Interviewer: What makes this site hard to bind? The target is putative 2'-deoxynucleoside 5'-phosphate N-hydrolase 1, from Archaea, and the sequence may be only one domain of it. The starting binder is a nanobody, and residues are numbered straight along each chain as shown.
Target sequence: MKVFFAGSIRGGRQLISTYEYIIRFLEAHNYMIISEHVALQDLERIEAKMTEQAIFKKDTTWIEESDCVIAEVTVPSTGVGYEICHAVNHQKPVLCVYEEGAKVSAMVLGNTSKYIIARSYSNKQQLEEILLDFLGKNSRM
Starting nanobody: DVQLQESGGGLVQAGGSLRLSCAASGSSISDFAMGWWRQAPGKEREFVARISPSGSTFLADSVKGRFTISIDSAENTLALQMNRLKPEDTAVYYCFARRYGQYWGQGTQVTVSS

A model of the two together, with the target as the first chain:
Amino acid sequence: MKVFFAGSIRGGRQLISTYEYIIRFLEAHNYMIISEHVALQDLERIEAKMTEQAIFKKDTTWIEESDCVIAEVTVPSTGVGYEICHAVNHQKPVLCVYEEGAKVSAMVLGNTSKYIIARSYSNKQQLEEILLDFLGKNSRM
Amino acid sequence: DVQLQESGGGLVQAGGSLRLSCAASGSSISDFAMGWWRQAPGKEREFVARISPSGSTFLADSVKGRFTISIDSAENTLALQMNRLKPEDTAVYYCFARRYGQYWGQGTQVTVSS
Repeated sequence: MKVFFAGSIRGGRQLISTYEYIIRFLEAHNYMIISEHVALQDLERIEAKMTEQAIFKKDTTWIEESDCVIAEVTVPSTGVGYEICHAVNHQKPVLCVYEEGAKVSAMVLGNTSKYIIARSYSNKQQLEEILLDFLGKNSRM
Repeated sequence: DVQLQESGGGLVQAGGSLRLSCAASGSSISDFAMGWWRQAPGKEREFVARISPSGSTFLADSVKGRFTISIDSAENTLALQMNRLKPEDTAVYYCFARRYGQYWGQGTQVTVSS
């Protein structure tokens, strides 16, 4: 099962640590990560070597090749919003996770698509439970 | 694009050691999360270890304390030092590089006899 991971690059060190935690958890359960670029601390340097069209094509192609998307949506991002929509349009299940109390976009929380599940977490145990529940349900869908 | 070539596999007795190497060409490995997955006969691939561009490492529980992952930026190579090998470590070991998508080597066979 291949997972595309999405998250805002503007979330700061604490949120990057959360992204790395999610990716490590997925790998420990033998889920293949098709993309983790937002968790890389050198992302700006890496993307400076690419055209905007190349970045767009790679991101959208990876979503289309994935089995599901996991998006951390605590910090709003135009890019993450587009990636979620692209996944839904390609009938990919999407789990949106966010820190409890965060002001998450209505485009996520108000989205009634059957492909979107949104869940808040307040600690790492809850986040793990959310991830496992989502990934287990996709093995039955 | 990056091309990856594994080496160092082979037959070894239980309790022995091997060092796998993965030579990269086409790009600097310093820009990638690098690592190893393995596949035993009749099983799905399983995660072994990764090292991030920052040097941070993560190893599967089944190999912690026995395996060490490292990079040599000057030689553009990734290494997996495997100690105290067990028969259940028998698999084809694949090097990967991950940044914008994933790149894989062709694999190297490790066989651990009891």

Designer: The site mixes opposite charges with greasy patches. Glu20, Glu27, Glu36 and Glu47 sit near Arg24, Arg45, Lys49 and Lys58, with Ile33, Leu40, Ile46 and Trp62 among them. A binder has to match each charge locally while also covering the hydrophobic surface. Everything here, structures and outcomes alike, is a structure model's prediction, and no experiment has checked it.

Interviewer: Trial 1 is R50I. What does the binder's Arg50 do beforehand?

Designer: Arg50, in CDR2, forms salt bridges with the target's Glu27 and Glu36 and lies against Glu27. With the mutation, predicted affinity falls sharply, and the model no longer places the binder with confidence. The parent sequence stays as it is. Isoleucine carries no charge and cannot hydrogen-bond through its side chain, so the likely cost is two glutamates left without a partner.

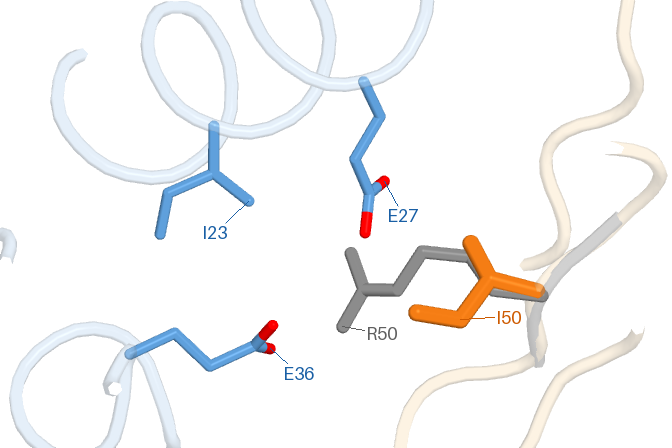
R50I in close-up, with the old side chain gray, the new one orange, and target residues Ile23, Glu27 and Glu36 blue. Dashes in these pictures mark polar contacts in a single prediction; the text goes by what most predictions agree on, which may be fewer bonds.

Interviewer: Trial 2 is A33M, in CDR1. Does Ala33 touch much?

Designer: Very little, only a slight brush with the target's Glu36. Predicted affinity holds about level, so the parent sequence is kept. The pose shifts, and Met33 now rests against Val38. Elsewhere, Pro53 trades Leu40 for Asp42, Arg98 swaps its salt bridge with Glu36 for a side-chain hydrogen bond to the backbone of Ile33, and Tyr100 leaves His37. The larger side chain's new contact is probably offset by those losses.

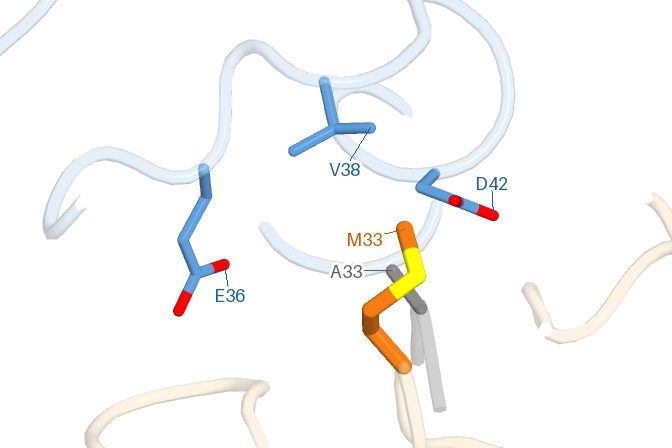
A33M in close-up, with target residues Glu36, Val38 and Asp42.

Interviewer: Trial 3 goes back to position 50 with R50T. Threonine is at least polar.

Designer: The arginine being replaced still has its salt bridges to Glu27 and Glu36. The modelled interaction gets far weaker, again without a trustworthy pose, and the mutation is dropped. Threonine is short and neutral, so it probably cannot replace the charge pairing.

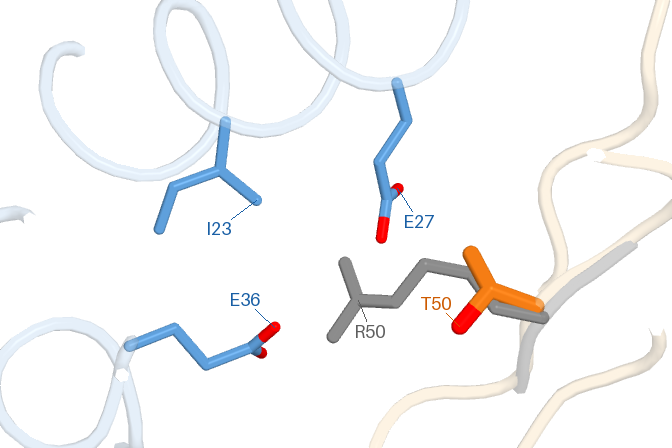
R50T in close-up, with target residues Ile23, Glu27 and Glu36.

Interviewer: Trial 4 combines three mutations: F58L + R98F + Y100W. What is at stake?

Designer: A good deal. Phe58 in CDR2 covers the target's Arg24. In CDR3, Arg98 forms salt bridges with Glu27 and Glu36 and touches Ile33, while Tyr100 contacts His37, Glu47, Met50, Lys58 and Trp62 and hydrogen-bonds to Glu47. The triple mutant loses a great deal of predicted affinity, and its placement becomes unreliable, so the parent sequence stands. Replacing Arg98 with a neutral ring removes a charge facing two glutamates, a plausible factor, but the trial cannot separate the three changes.

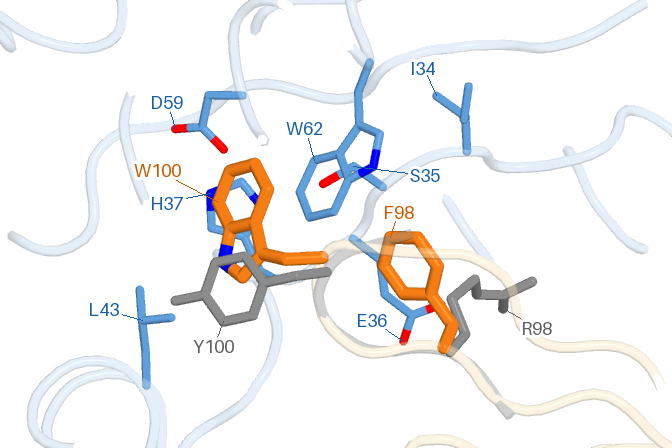
R98F and Y100W in close-up, with target residues including Ile34, Glu36, His37 and Trp62.

Interviewer: Trial 5 is Y100F alone, which removes a single hydroxyl.

Designer: That hydroxyl belongs to the tyrosine that hydrogen-bonds to Glu47 amid its ring of contacts. Predicted affinity drops steeply, no dependable pose emerges, and the parent sequence is unchanged. Phenylalanine keeps the aromatic ring, so the missing hydrogen bond to Glu47 is the likeliest reason.

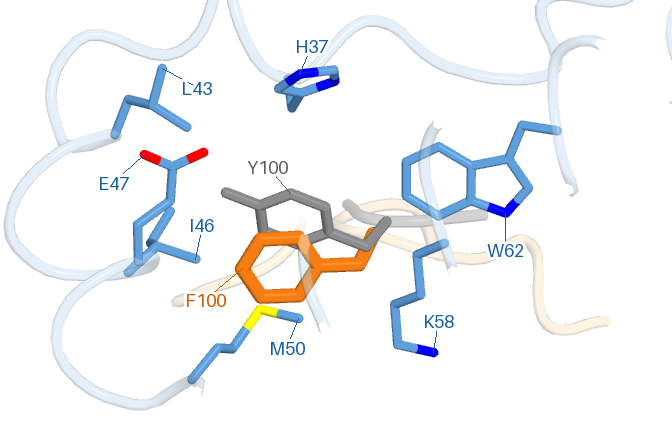
Y100F in close-up, with target residues including His37, Glu47, Met50, Lys58 and Trp62.

Interviewer: Trial 6 is R50Q + R99Y + Y100W. Where does Arg99 sit?

Designer: In CDR3, against the target's Leu40 and Ile46. Arg50 and Tyr100 have the roles already described. The modelled interaction weakens severely, the binder has no settled position, and none of the three is kept. Glutamine loses the charge at position 50, which may contribute, but blame cannot be divided among the mutations.

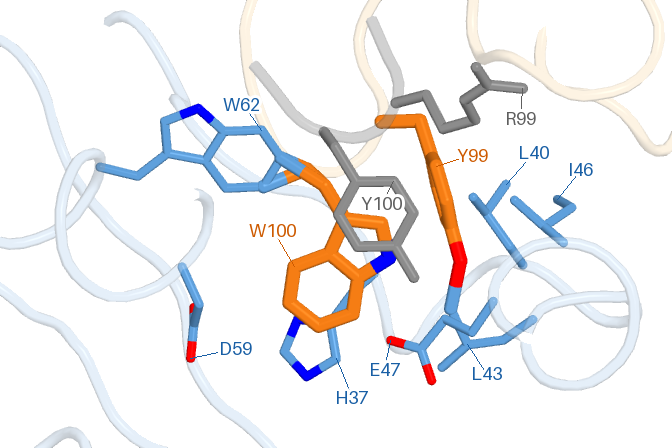
R99Y and Y100W in close-up, with target residues including His37, Leu40, Ile46, Glu47 and Trp62.

Interviewer: Trial 7 is Q102H, near the end of CDR3.

Designer: Gln102 only grazes Met32, Ile33 and Ile34 of the target. With histidine there, predicted affinity rises, so Q102H is carried forward in a new parent sequence. His102 lies against Met32 and Ile34, its side chain hydrogen-bonds to the backbone of Ile33, and its own backbone pairs with that of Ile34. Phe58 also gains contact with Glu27. The likely advantage is a flat aromatic ring that can still hydrogen-bond.

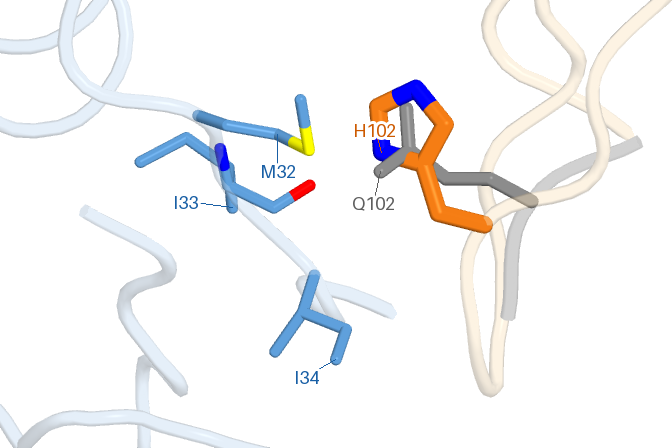
Q102H in close-up, with target residues Met32, Ile33 and Ile34.

Interviewer: Trial 8 repeats Y100F, now on the parent sequence with His102. Has the tyrosine's setting changed?

Designer: Somewhat. Tyr100 still hydrogen-bonds to Glu47 and contacts His37, Met50 and Lys58, but it now reaches Ile55, and its backbone hydrogen-bonds to Trp62. Even so, predicted affinity collapses and the pose is lost, so the tyrosine stays. The hydroxyl's bond to Glu47 again looks like the likely loss.

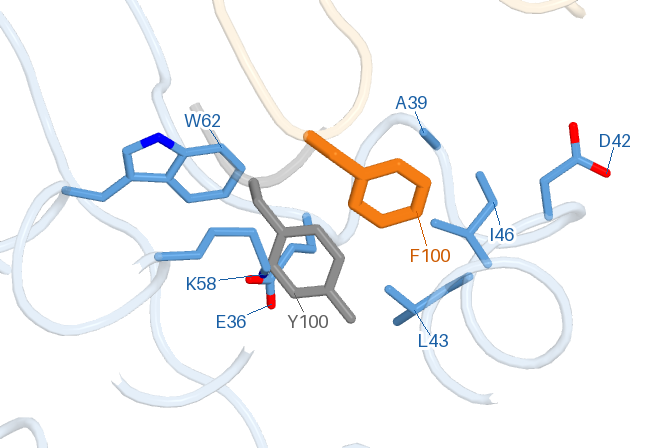
Y100F in close-up, with target residues including Glu36, Ile46, Lys58 and Trp62.

Interviewer: Trial 9 is R99H + G101Y + Y103Q, all in CDR3.

Designer: Arg99 bonds through its backbone to Ser35 and Glu36, while its side chain covers Leu40 and Ile46. Gly101 pairs backbone to backbone with Ile34, and Tyr103 hydrogen-bonds to Lys58. Together the mutations make the modelled interaction much weaker, with no reliable placement, and they are discarded. Glycine has no side chain, so tyrosine's bulk at 101 may disturb the pairing, though any of the three could be responsible.

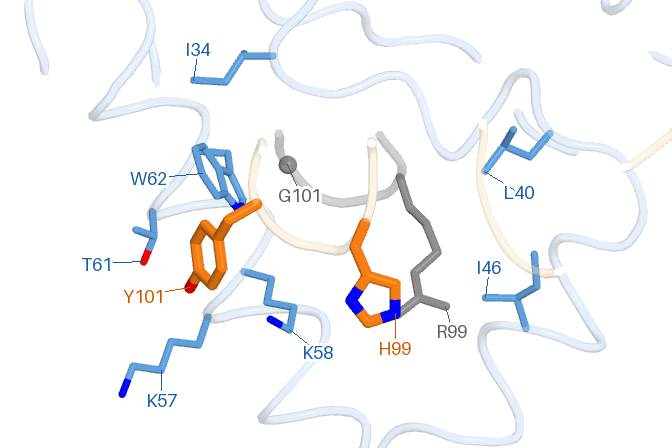
R99H and G101Y in close-up, with target residues including Ile34, Leu40, Ile46 and Trp62.

Interviewer: Trial 10 is S54N, in CDR2.

Designer: Ser54 has no lasting contact with the target. The modelled interaction gets stronger, and S54N joins Q102H in the parent sequence. Asn54 hydrogen-bonds to the target's Gln41, and Arg99 picks up contact with His37. The longer polar side chain probably reaches a polar partner that serine does not.

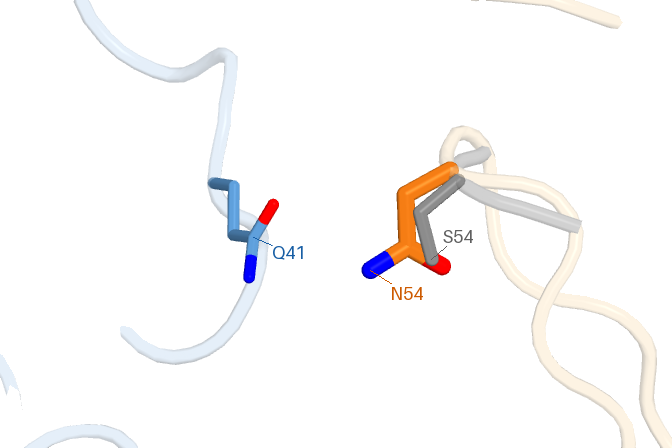
S54N in close-up, with target residue Gln41.

Interviewer: Trial 11 is S30D, in CDR1. There is an arginine nearby, isn't there?

Designer: Yes, Ser30 lightly touches the target's Arg45. Yet predicted affinity falls heavily and the pose dissolves, so Ser30 stays. An acid beside an arginine ought to be favorable, and the contacts do not explain this result.

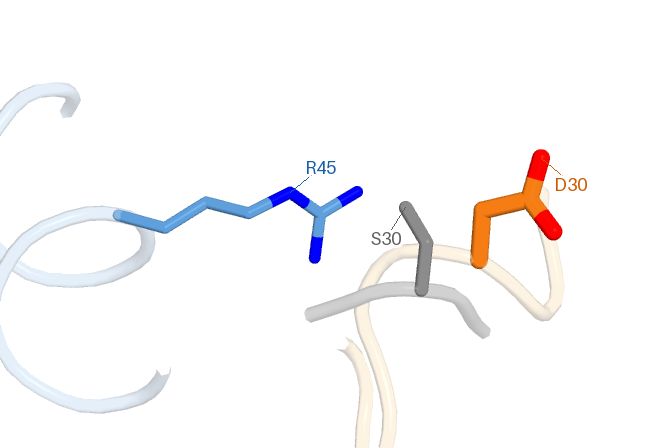
S30D in close-up, with target residue Arg45.

Interviewer: Trial 12 is M34I, also in CDR1.

Designer: Met34 makes no steady contact with the target. Predicted affinity barely moves, and the parent sequence is retained. Ile34 has no steady contact either, which probably explains why so little changes.

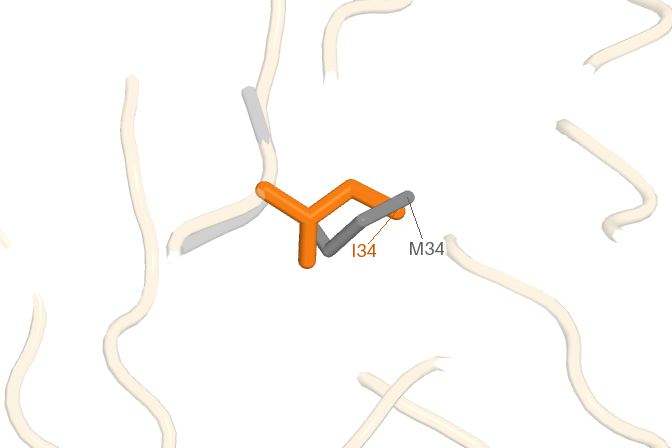
M34I in close-up, with no target residue near enough to be drawn.

Interviewer: Trial 13 is N54D + Y100A + G101M.

Designer: Asn54 holds its hydrogen bond to Gln41, Tyr100 its bond to Glu47 and surrounding contacts, and Gly101 its backbone pairing with Ile34. The triple mutant is predicted to bind far more weakly, without a believable pose, and is rejected. Alanine removes both the ring and the hydroxyl at position 100, a likely contributor, but the other two changes are not ruled out.

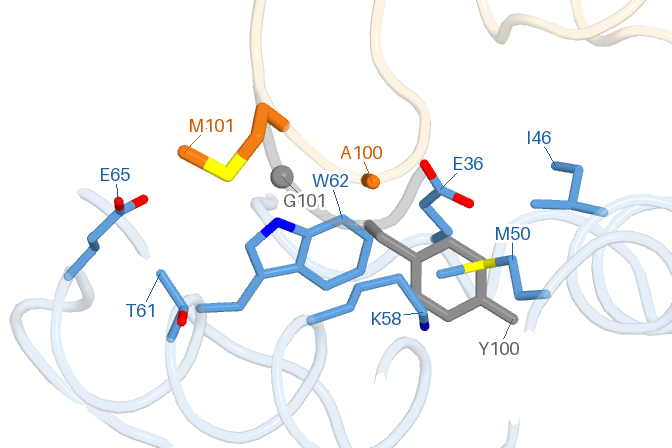
Y100A and G101M in close-up, with target residues including Glu36, Ile46, Met50, Lys58 and Trp62.

Interviewer: Trial 14 is R50H + R98S + G101F.

Designer: In this parent sequence, Arg50 forms salt bridges with Glu20 and Glu27, despite sitting near the like-charged Arg24. Arg98 pairs with Glu27 and Glu36, and Gly101 with the backbone of Ile34. Predicted affinity plunges, the model finds no firm placement, and nothing is carried forward. Serine cannot supply Arg98's charge, which may matter, but the mutations remain entangled.

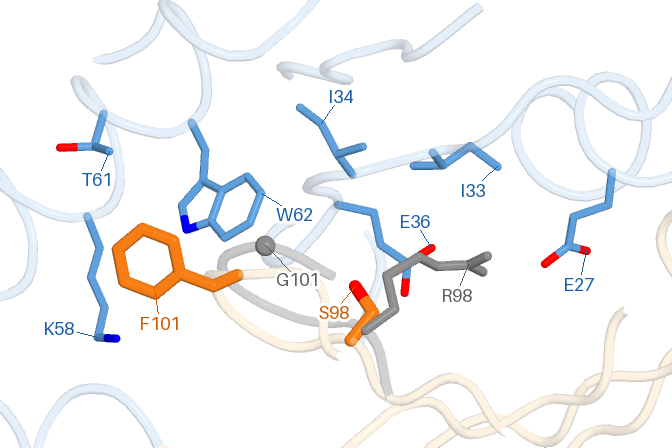
R98S and G101F in close-up, with target residues including Glu27, Ile33, Ile34, Glu36 and Trp62.

Interviewer: Trial 15 is R50N alone. Arg50 is in the same setting?

Designer: The same: salt bridges to Glu20 and Glu27, with Arg24 close by. This time the modelled interaction is essentially unchanged, so the parent sequence keeps its arginine. The pose shifts. Asn50 hydrogen-bonds to Glu27 and to the backbone of Arg24, and also rests against Arg24. Trp37, Phe47 and Ser52 gain contacts with Glu27, Ala28 and Arg24 respectively, while Asp1 loses its salt bridge to Lys58 and Asp31 loses those to Arg45 and Lys49. Asparagine's polar contacts probably make up for part of the lost charge.

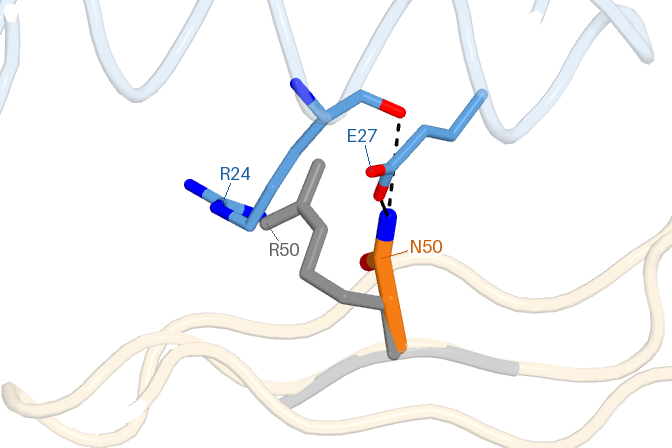
R50N in close-up, with target residues Arg24 and Glu27.

Interviewer: Trial 16 is I29V + S30D + F32Y, so Asp30 returns with company.

Designer: Beforehand, Ile29 and Phe32 have no steady target contact, and Ser30 only skims Arg45. Predicted affinity rises, and all three mutations enter the parent sequence alongside Q102H and S54N. Asp30 hydrogen-bonds to Arg45 through its backbone, while Val29 and Tyr32 still do not touch the target steadily. Ala33 now meets Leu40, and Arg99's side chain hydrogen-bonds to Leu40's backbone. S30D alone does badly, so the neighbors may help the loop accept it, but the contacts do not show how.

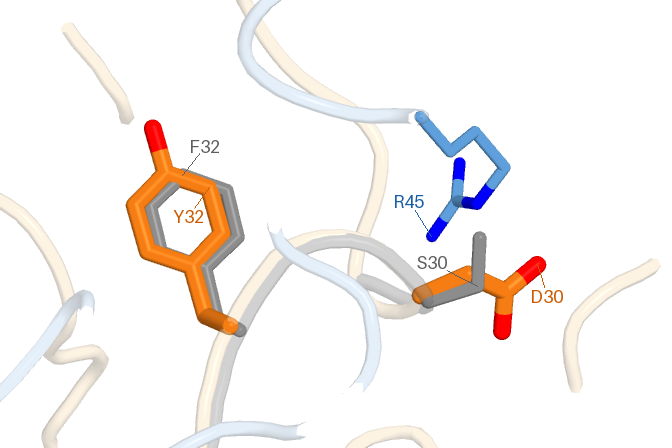
S30D and F32Y in close-up, with target residue Arg45.

Interviewer: Trial 17 is N54L + R99K + Y100F.

Designer: Asn54 by now only skirts Gln41. Arg99 bonds through its backbone to Ser35, Glu36 and His37, and its side chain covers His37, Leu40 and Ile46. Tyr100 keeps its hydrogen bond to Glu47. The modelled interaction weakens drastically, with no secure pose, and the parent sequence holds. Y100F fails alone in two earlier parent sequences, so losing that hydroxyl is a likely part of the problem, though not provably all of it.

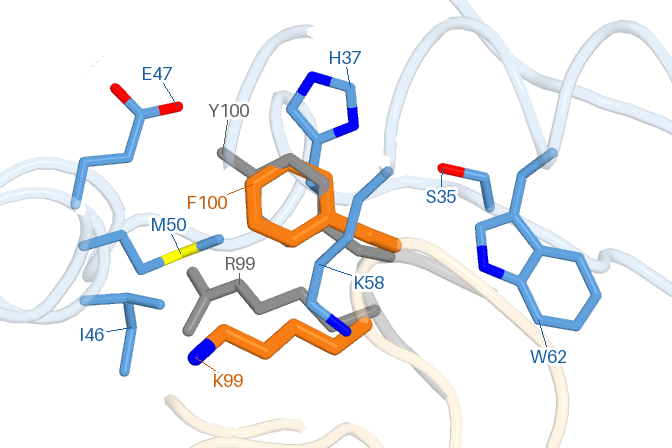
R99K and Y100F in close-up, with target residues including Ser35, His37, Glu47, Lys58 and Trp62.

Interviewer: So which design stands at the end?

Designer: The parent sequence from trial 16, carrying I29V + S30D + F32Y + S54N + Q102H. Its predicted affinity is far above the starting design's, and its modelled interface is confident.
Best design: DVQLQESGGGLVQAGGSLRLSCAASGSSVDDYAMGWWRQAPGKEREFVARISPNGSTFLADSVKGRFTISIDSAENTLALQMNRLKPEDTAVYYCFARRYGHYWGQGTQVTVSS

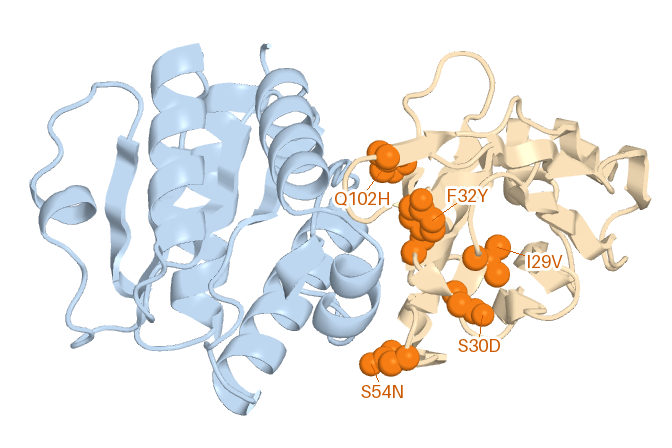
The whole complex, target pale blue and binder pale orange, with the side chains that differ from the start as orange spheres.

Interviewer: What does this target want from a binder, then?

Designer: The predictions most clearly favor tyrosine at position 100: an aromatic ring among His37, Met50 and Lys58, with a hydroxyl for Glu47. Phenylalanine fails there even alone.

At position 50, they favor arginine facing the target's glutamates. Isoleucine and threonine fail in the starting design, while asparagine holds level in a later one, so a polar side chain that still bonds to Glu27 can sometimes serve. Arg98 also pairs with glutamates, and its replacements fail, but only in combinations. The same doubt covers Arg99, which lies over Leu40 and Ile46, and Gly101, where every bulky substitute arrives with other changes.

Position 102 suits histidine, an aromatic that also offers polar contact, beside Met32 and Ile34. Position 54 gains from asparagine, although its contact with Gln41 later loosens. Aspartate at position 30 is favored only together with Val29 and Tyr32. Positions 33 and 34 gain nothing from the larger or reshaped side chains tried.

The things to avoid are stripping charge from the arginines that face glutamates, removing the Tyr100 hydroxyl, and assuming that a mutation behaves the same in every parent sequence.